# Substitutions in an antibody Fv modelled against a bacteriophage head-tail adaptor

The target was a bacteriophage head-tail adaptor from Pleomorphomonadaceae, possibly a single domain of the protein.

Target sequence: MSEVVSIGALRHRLSVEEPVETADALGGATILHVVTGDTWAAIRAKSLAEKLDAADRLGGVVTHEIVLRADVSVRAGWRLSGGGRRFRVLSVASPNDGGGFLRCLAEEESG

Starting heavy (VH) and light (VL) chains, each numbered sequentially: VH: QVQLVQSGAEVKKPGASVKVSCKASGYTFTDYSIHWVRQAPGQGLEWMGEINDLFDDINYNEKFNTRVTMTRDTSTSTVYMELSSLRSEDTAVYYCVLAGGSSSDGALDYWGQGTTVTVSS VL: DIQLTQSPSFLSASVGDRVTITCSASTSVLDIEWYQQKPGKAPKLLIYTTDNLQSGVPSRFSGSGSGTEFTLTISSLQPEDFATYYCHQDYDNSWTFGQGTKLEIK

Computed backbone of the complex, before any changes:
């Protein structure tokens, strides 16, 4: 099977990070991000208008749409990272057309 | 085997328009990006815009946004770039570029042979 | 828009030399590509995603870097390597190329 025919525009390499919550001694919590794998991705920045339209529905500001191959596990609340940039996943959609992609809406973290 | 074949050289007067075609073979127009990049004589590479099927959109470089139009005809596997209100500084070689992600065998990055557009009085 | 600045813009070197070209981004990018262009030809991809060698490219080419600073290295320059080299990025919905580094025979 030729991978060339099916690849699309997935040009970026991102680490997939699972948040792991650890309780502290005083009832608070610390989140650690554990790398579970990496994958190829396509990344599209959203315009200001698109950011404003989506913000209230997802518990964050959508700054990017990120498309991944469906060969990794990723869920809302997870992080995608690469090149010193980090993205908090707000939602994941898996199209039913047999394309094998996951479409993520994400908020880029400022630090 | 992927191949991008562009239309032939053009000579235009200032104020005219040019439409360059790029026909892809050995590849189906699905889930990919076609970009246009130009290079003036002795100068570097300048991105003009893209048609992106994965995100179903067209993005133009702001420098050209009002003068450039990109279209495609999937039935003929052909992409077009039209640049209007031509100026002498638009004299360049214009390339179409098929860009994709990578596989175990490397990245997809195919360039057409280039189309020389000369704008002169 | 993200700017890419290459250094040096012009380089004269001899066959067998080790050559290093740098690419500086105006803000952090995820990764960059390196292209080689010979006169009258379309650019050819050498390195993708910062440090991955494209198929068919000799192993004397390598890439490295992260964030805002990236490097292309040719470990032992060959006669066919005299060309212009460009770095490239596409993170911010647009393509940006560096201004190019012309590599000539000394």
């Amino acid at each position: 099977m030729s991978e060339v025919v099916s690849i699309g525009a997935l040009r970026h390499r991102l680490s997939v990070e699972e948040p792991v919550e650890t309780a502290d001694a005083l009832g608070g919590a610390t989140i650690l991000h554990v790398v579970t794998g990496d994958t190829w991705a396509a990344i599209r920045a959203k315009s200001l208008a698109e950011k404003l339209d989506a913000a209230d529905r997802l518990g964050g500001v959508v700054t990017h749409e990120i498309v991944l191959r469906a060969d990794v596990s990723v869920r809302a609340g997870w992080r995608l990272s690469g090149g010193g940039r980090r993205f908090r996943v707000l939602s994941v959609a898996s199209p039913n057309d047999g394309g094998g992609f996951l479409r993520c809406l994400a908020e880029e973290e400022s630090g | 085997q992927v191949q991008l074949v562009q239309s032939g050289a053009e000579v235009k007067k200032p104020g005219a328009s040019v439409k360059v075609s790029c026909k892809a073979s050995g590849y189906t127009f699905t889930d990919y990006s076609i970009h246009w990049v130009r290079q003036a004589p002795g100068q570097g590479l300048e991105w003009m815009g893209e048609i992106n099927d994965l995100f179903d959109d067209i993005n133009y470089n702001e420098k050209f946004n009002t003068r450039v139009t990109m279209t495609r005809d999937t039935s003929t596997s052909t992409v077009y770039m039209e640049l209007s209100s031509l100026r002498s500084e638009d004299t360049a070689v214009y390339y179409c570029v098929l860009a994709g992600g990578s596989s175990s065998d490397g990245a997809l990055d195919y360039w057409g042979q280039g189309t020389t557009v000369t704008v002169s009085s | 828009d993200i700017q890419l600045t290459q250094s040096p813009s012009f380089l004269s070197a001899s066959v067998g030399d080790r050559v290093t070209i740098t690419c500086s981004a105006s803000t952090s990018v995820l990764d960059i590509e390196w292209y080689q262009q010979k006169p009258g030809k379309a650019p050819k991809l050498l390195i993708y995603t910062t440090d991955n060698l494209q198929s068919g490219v000799p192993s004397r080419f390598s890439g490295s870097g992260s964030g805002t600073e990236f490097t292309l290295t040719i470990s032992s320059l060959q006669p066919e390597d005299f060309a212009t080299y460009y770095c490239h990025q596409d993170y911010d919905n647009s393509w940006t190329f560096g201004q190019g580094t012309k590599l000539e025979i000394k």

All structures and effects on binding reported here were predicted by computation rather than measured in a laboratory.

Step 1. The first substitution was heavy phenylalanine 55 to tyrosine. The phenylalanine lay against Ala42, Ile43, Arg44, Glu65 and Val67 of the target. Carrying tyrosine, the binder was predicted to be far weaker than the starting design, and the substitution was dropped. No reliable placement on the target emerged. The site may have lacked room or a hydrogen-bonding partner for the added hydroxyl.

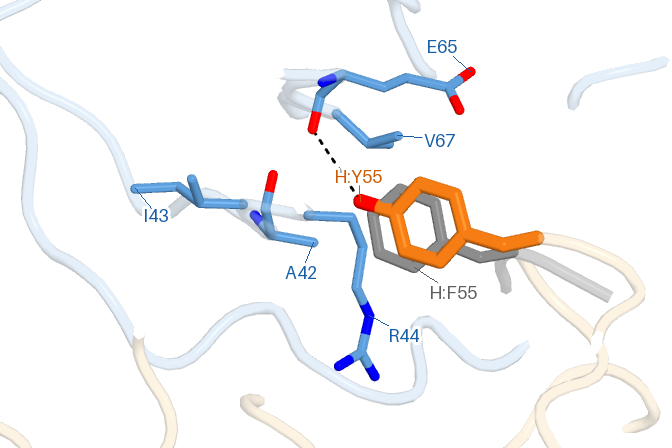
Heavy phenylalanine 55 to tyrosine beside target Ala42, Ile43, Arg44, Glu65 and Val67, with the old side chain gray, the new one orange and target residues blue. Only one of the repeated predictions is pictured each time, with dashes for its possible hydrogen bonds; the description keeps to bonds found in a majority of the models.

Step 2. Heavy leucine 54 to isoleucine was combined with heavy phenylalanine 55 to leucine. Leu54 touched target Ala9 and Val67, and its backbone hydrogen-bonded to target Arg103. The pair was predicted to impair binding severely and was discarded. The complex again could not be modelled with confidence. Both replacements were hydrophobic, which suggested that shape mattered here, although their effects could not be separated.

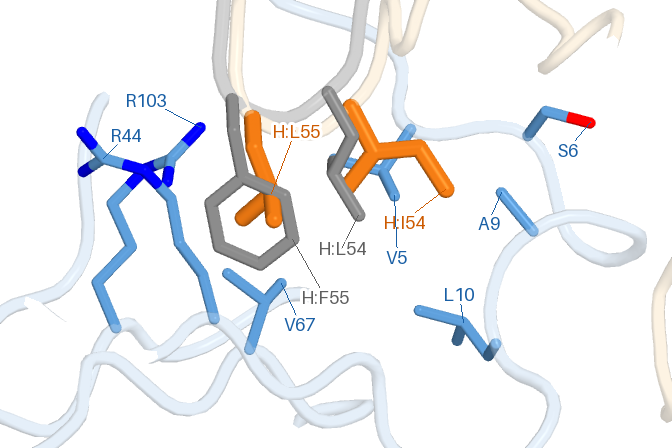
Heavy leucine 54 to isoleucine and phenylalanine 55 to leucine, with target Ala9, Arg44, Val67 and Arg103.

Step 3. Heavy tyrosine 27 to tryptophan accompanied heavy glycine 101 to glutamine. Tyr27 grazed target Val5, while Gly101 formed a backbone-to-backbone hydrogen bond with target Gly8. This variant was expected to bind about as strongly as the starting design, which was retained. Trp27 rested against target Ile7, and Gln101 touched target Trp40 and bonded to the backbone of Leu10 instead. Both larger residues apparently found room, without net benefit.

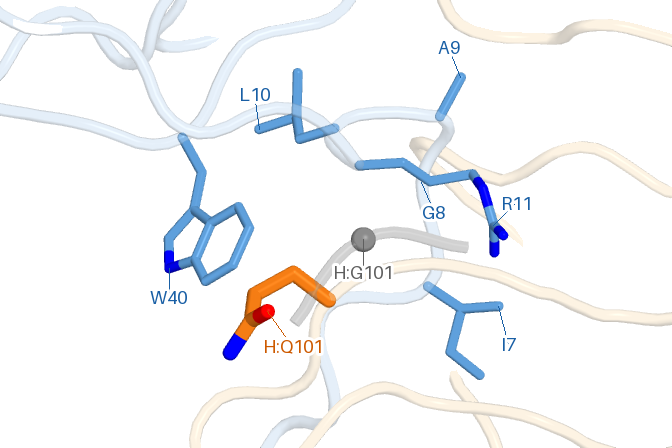
Heavy glycine 101 to glutamine, with target Gly8, Leu10 and Trp40.

Step 4. Heavy aspartate 57 to glutamine was paired with heavy asparagine 59 to arginine. Asp57 formed a salt bridge with target Arg44, which Asn59 only brushed. Predicted affinity worsened, and neither substitution was kept. Gln57 scarcely reached Arg44, Arg59 made no lasting contact, and heavy Glu50 also lost its salt bridge to Arg44. Removing a negative charge and adding a positive one probably made this region less hospitable to the target's arginine.

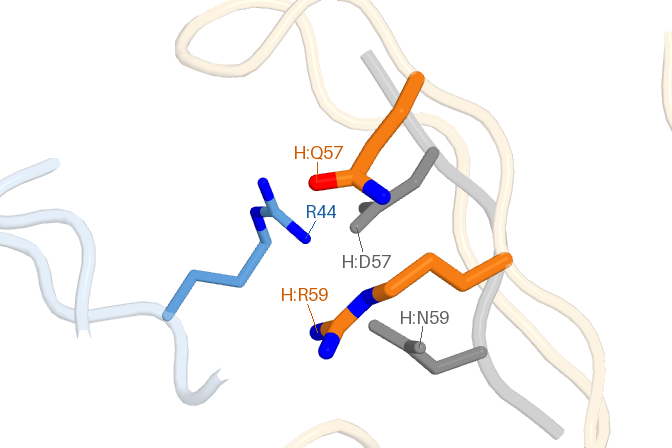
Heavy aspartate 57 to glutamine and asparagine 59 to arginine, with target Arg44.

Step 5. Heavy phenylalanine 55 to leucine recurred, now with light leucine 30 to serine. Light Leu30 lay against target His12, Gly82 and Arg85. With both introduced, the predicted verdict was severe impairment, and the starting design stood. No dependable bound structure was obtained. Each chain had given up hydrophobic bulk, and either loss could have been responsible.

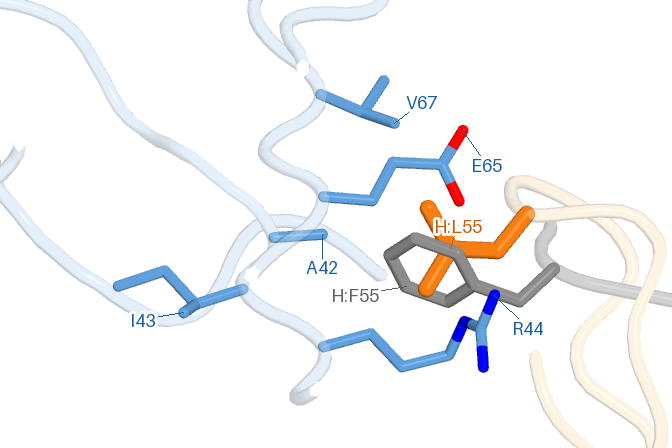
Heavy phenylalanine 55 to leucine, with target Ala42, Ile43, Arg44, Glu65 and Val67.

Step 6. Light aspartate 90 to glycine removed a side chain that formed a salt bridge with target Arg11 and a hydrogen bond with target His12. Carrying glycine, the binder was predicted to be little different from the starting design, and the substitution was not adopted. Gly90 retained only a faint contact with His12, but light Tyr35 gained a hydrogen bond to Arg11. That bond, with the acidic light Glu33 nearby, may have compensated.

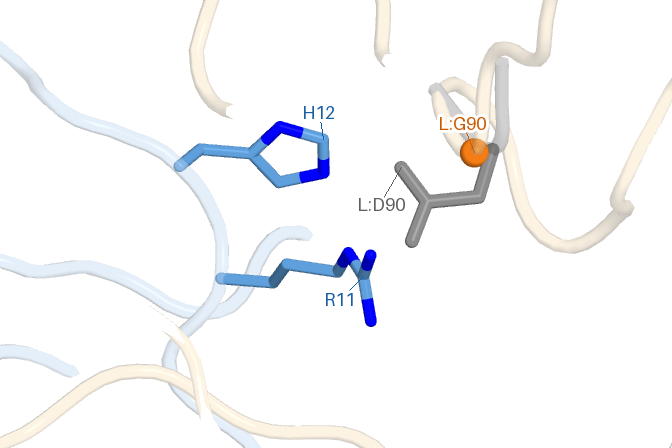
Light aspartate 90 to glycine, with target Arg11 and His12.

Step 7. Light tyrosine 91 to methionine replaced a residue that hydrogen-bonded to target His64, Arg85 and Glu108 and lay against Arg85 and Phe87. The substitution was predicted to improve binding, and this variant became the best design so far. Met91 kept only the packing with Arg85. Light Ser28 now also leaned on Arg85 and light Leu30 reached target Leu14, while heavy Leu108 left target Ile7. The contacts did not readily explain the gain, though a flexible side chain may have let the neighbouring light-chain loop settle closer.

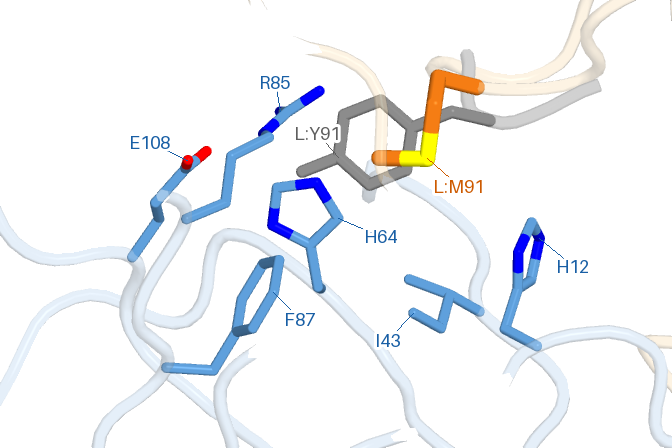
Light tyrosine 91 to methionine, with target His64, Arg85, Phe87 and Glu108.

Step 8. Light serine 28 to lysine and light aspartate 31 to glutamine were added to the Met91 design. Ser28 touched target Arg85, and Asp31 lay against and hydrogen-bonded to target His12. The variant was predicted to bind far more strongly, and it became the best design so far. Lys28 lay along target Gly84 and Arg85, bonding to the latter through its own backbone. Gln31 stayed against His12 and hydrogen-bonded to the backbone of target Arg11 and Arg13.

Elsewhere, heavy Val2, Ala99 and Leu108 gained contacts with target Val5, Arg11 and Ile7, respectively, while the losses included the salt bridge from light Glu33 to Arg11. Glutamine's longer reach and ability to both donate and accept hydrogen bonds plausibly suited the target's strand, but neither substitution could be credited alone.

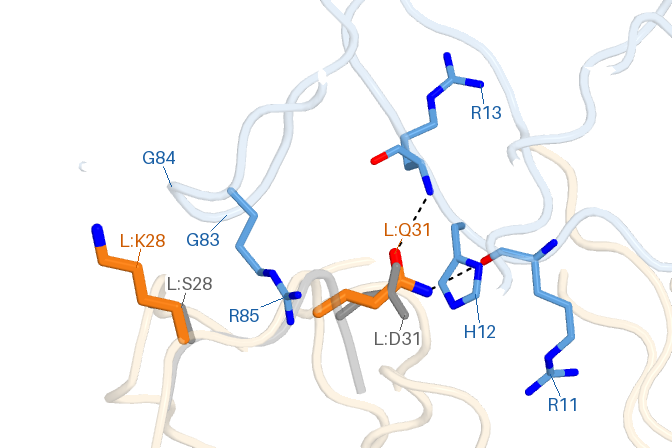
Light aspartate 31 to glutamine and serine 28 to lysine, with target Arg11, His12, Arg13, Gly84 and Arg85.

Step 9. Light lysine 28 to serine, a reversion, was combined with light methionine 91 to leucine. Both outgoing residues lay against target Arg85, and the lysine also covered Gly84. Predicted affinity fell relative to the best design so far, so Lys28 and Met91 stayed. Ser28 kept the backbone hydrogen bond but lost the packing, while Leu91 touched target Ile43 and Arg85. The shorter serine may have been the cause, although a poorer fit of the branched leucine was also possible.

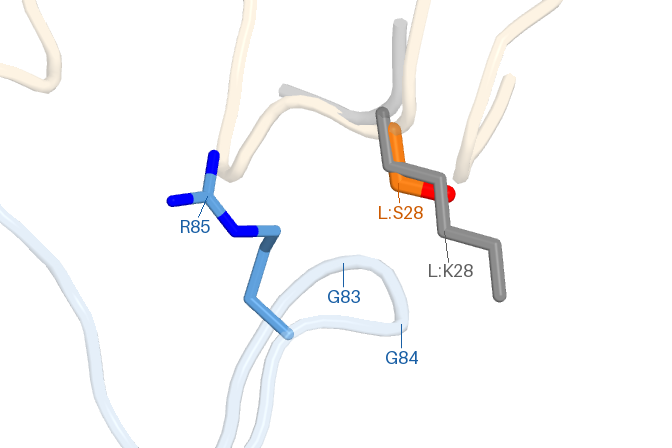
Light lysine 28 to serine, with target Gly83, Gly84 and Arg85.

Step 10. Heavy phenylalanine 55 to leucine was next made alone, where the ring still spanned target Ala42, Ile43, Arg44, Glu65 and Val67. The predicted verdict was a large impairment, and the substitution was rejected. Leucine reached only Ala42 and Arg44, and heavy Val2 lost target Val5. The broad, flat ring seemed necessary to cover this patch, and its loss could have sufficed to explain steps 2 and 5.

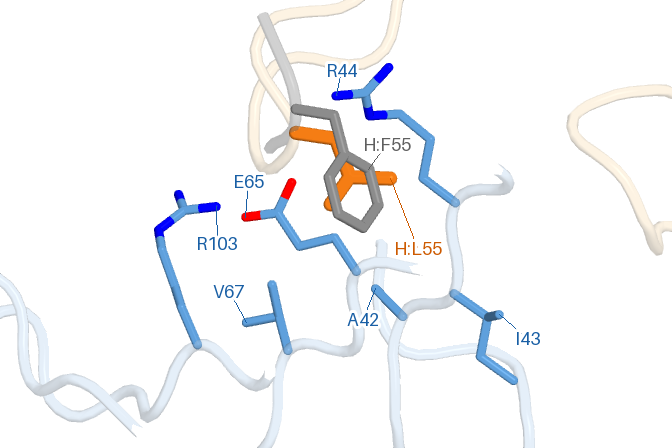
Heavy phenylalanine 55 to leucine, with target Ala42, Ile43, Arg44, Glu65, Val67 and Arg103.

Step 11. Light leucine 30 to tyrosine altered a side chain seated among target His12, Leu14 and Gly82. Carrying tyrosine, the binder was expected to be far weaker than the best design so far, and leucine was kept. Tyr30 touched target His12, Ile43 and Arg85 instead, and light Lys28 lost both its contact with Gly84 and its hydrogen bond to Arg85. The ring was probably too large for the leucine's site and displaced the loop.

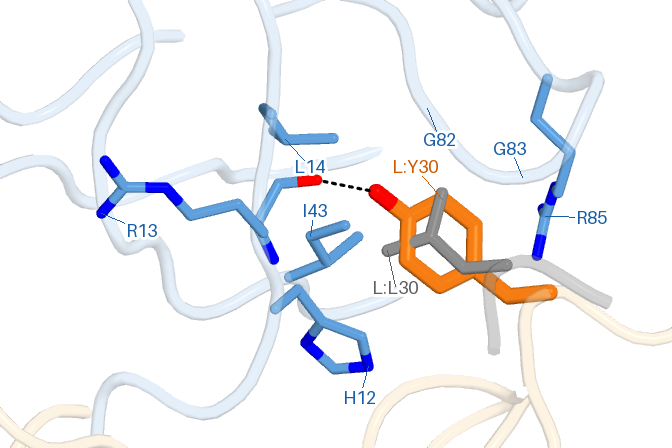
Light leucine 30 to tyrosine, with target His12, Leu14, Ile43, Gly82 and Arg85.

Step 12. Heavy phenylalanine 55 to leucine was joined by light aspartate 92 to glutamine, at a position that formed a salt bridge with target Arg85. Together they were predicted to impair binding greatly and were discarded. Leu55 touched only target Ala42 and Val67, and Gln92 merely brushed target Ala45. Backbone hydrogen bonds from heavy residues 100 to 102 were also lost or rearranged. Since Leu55 alone was predicted to be very damaging, the cost of the lost salt bridge remained unknown.

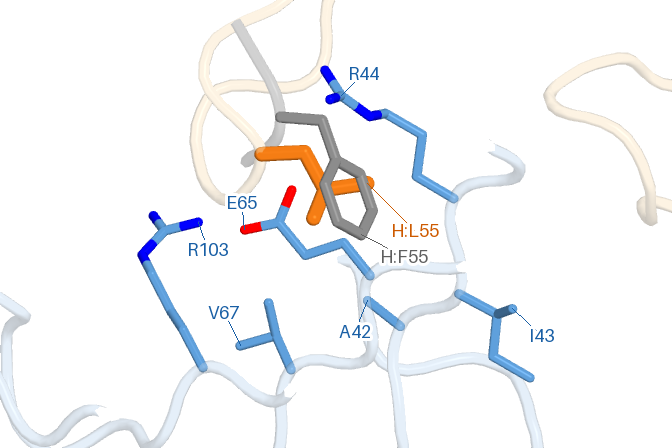
Heavy phenylalanine 55 to leucine, with target Ala42, Arg44 and Val67 among the surrounding residues.

Step 13. Heavy tyrosine 110 to proline changed a residue that only grazed target Ile7. The variant was predicted to bind less strongly and was not kept. Pro110 made no persistent contact, and heavy Gly100 and Gly101 lost their backbone hydrogen bonds to target Arg11 and Gly8. Proline constrains the backbone and lacks an amide hydrogen, so it may have distorted the third heavy-chain binding loop (CDR-H3) from its base.

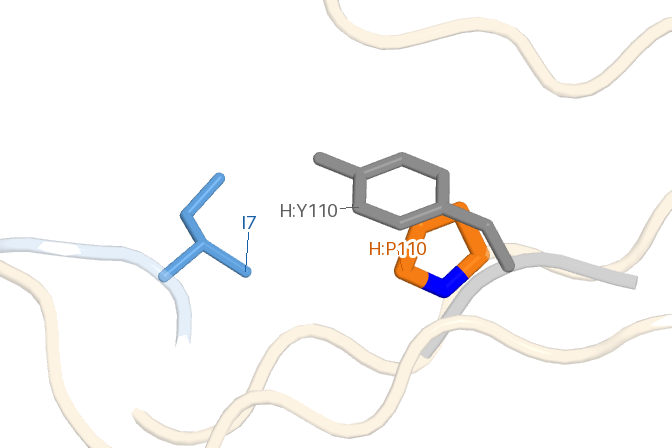
Heavy tyrosine 110 to proline, with target Ile7.

Step 14. Heavy serine 102 to glycine affected a residue that rested against target Trp40 and hydrogen-bonded through its backbone to target Leu10 and Trp40. Predicted affinity declined, and serine was retained. Gly102 made only glancing contacts, and heavy Gly100 lost its bond to target Arg11. Glycine could in principle have made the same backbone bonds, so their loss suggested that a third consecutive glycine left the loop too flexible.

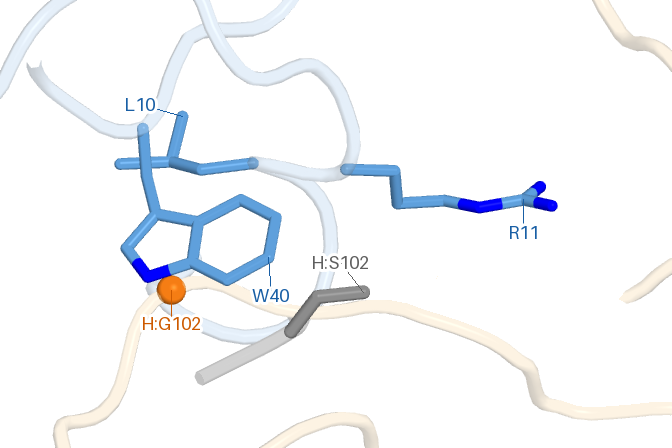
Heavy serine 102 to glycine, with target Leu10, Arg11 and Trp40.

Step 15. Heavy glycine 101 to leucine was paired with light asparagine 93 to glycine. Gly101 bonded to the backbone of target Gly8, while Asn93 touched target Ala45 and hydrogen-bonded to its backbone. With both introduced, the predicted verdict was severe impairment, and neither was kept. Leu101 preserved the Gly8 bond and lay against target Leu10 and Trp40, but heavy Ser102 lost its hold on both. Gly93 only skimmed target Ile43 and Arg44. Displacement of Ser102, loss of the Ala45 bond, or both might have been responsible.

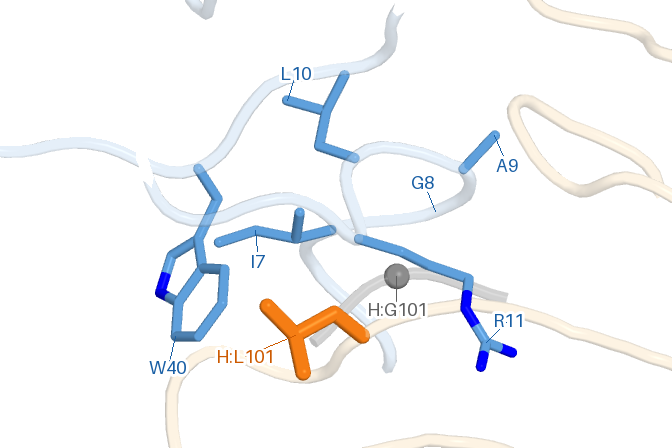
Heavy glycine 101 to leucine, with target Gly8, Leu10 and Trp40.

Step 16. Heavy alanine 99 to glycine removed a methyl group that rested against target Arg11. Carrying glycine, the binder was predicted to be weaker than the best design so far, which was retained. Gly99 hardly touched the arginine. The methyl may have supplied useful packing while also restraining a glycine-rich loop.

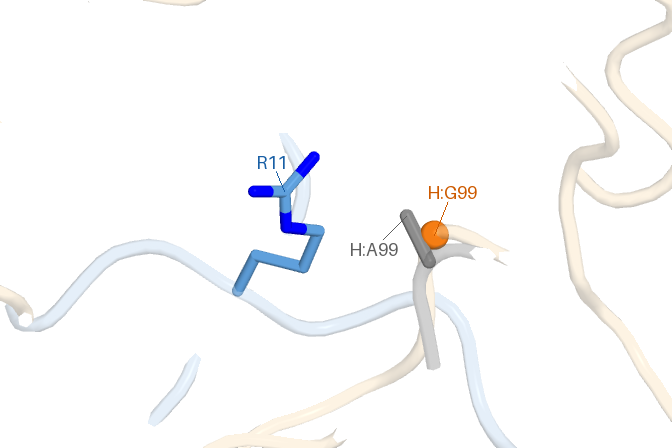
Heavy alanine 99 to glycine, with target Arg11.

Step 17. Heavy phenylalanine 29 to leucine accompanied heavy tyrosine 32 to phenylalanine. Phe29 brushed target Ser6 and Ile7, and Tyr32 lay against Ile7. The pair was expected to impair binding and was dropped. Leu29 had no stable contact, and Phe32 only grazed target Gly8. Heavy Gly100 and Ser102 lost their bonds to target Arg11 and Leu10, although heavy Gly101 gained one to Leu10. One or both original residues may have helped align the target's N-terminal segment with CDR-H3.

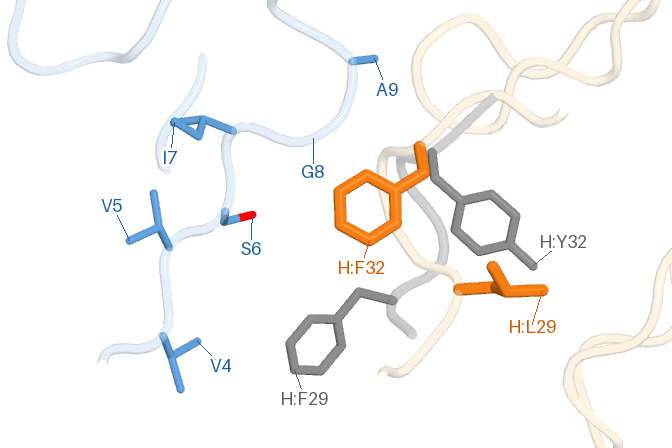
Heavy phenylalanine 29 to leucine and tyrosine 32 to phenylalanine, with target Ser6, Ile7 and Gly8.

The best design overall was that of step 8, with an unchanged heavy chain and three light-chain substitutions: serine 28 to lysine, aspartate 31 to glutamine and tyrosine 91 to methionine. It was predicted to bind far more strongly than the starting design, although its interface was modelled with only moderate confidence.

Final sequences: VH: QVQLVQSGAEVKKPGASVKVSCKASGYTFTDYSIHWVRQAPGQGLEWMGEINDLFDDINYNEKFNTRVTMTRDTSTSTVYMELSSLRSEDTAVYYCVLAGGSSSDGALDYWGQGTTVTVSS VL: DIQLTQSPSFLSASVGDRVTITCSASTKVLQIEWYQQKPGKAPKLLIYTTDNLQSGVPSRFSGSGSGTEFTLTISSLQPEDFATYYCHQDMDNSWTFGQGTKLEIK

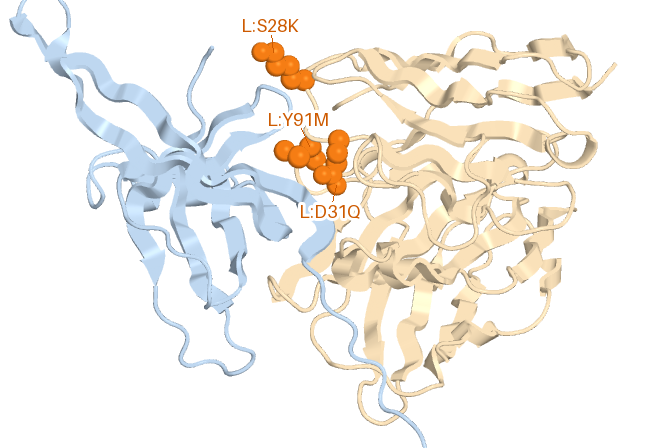
The final complex, with the target pale blue, the binder pale orange and side chains that differ from the start as orange spheres.

On the heavy chain, the predictions favored phenylalanine at position 55, over the target patch around Ala42, Arg44 and Val67, with Leu54 beside it and an acidic Asp57 facing Arg44. They also favored a CDR-H3 whose backbone bonded to target Gly8, Leu10 and Arg11, supported by the small side chains of Ala99 and Ser102, with Tyr32 nearby against target Ile7.

On the light chain, they favored a compact hydrophobic leucine at position 30 and a flexible methionine at 91, together with the combination of a long Lys28 along target Gly84 and Arg85 and a neutral Gln31 reaching the target's backbone. Asp92 and Asn93 supplied polar contacts to target Arg85 and Ala45, though neither was tested alone, whereas Asp90 appeared dispensable in the starting design.

The predictions disfavored tyrosine or leucine at heavy 55, tyrosine at light 30, a more positive charge facing target Arg44, glycine at heavy 99 or 102, and proline at heavy 110. Overall, they favored close fit and well-placed backbone hydrogen bonds over simply adding bulk or retaining every polar contact.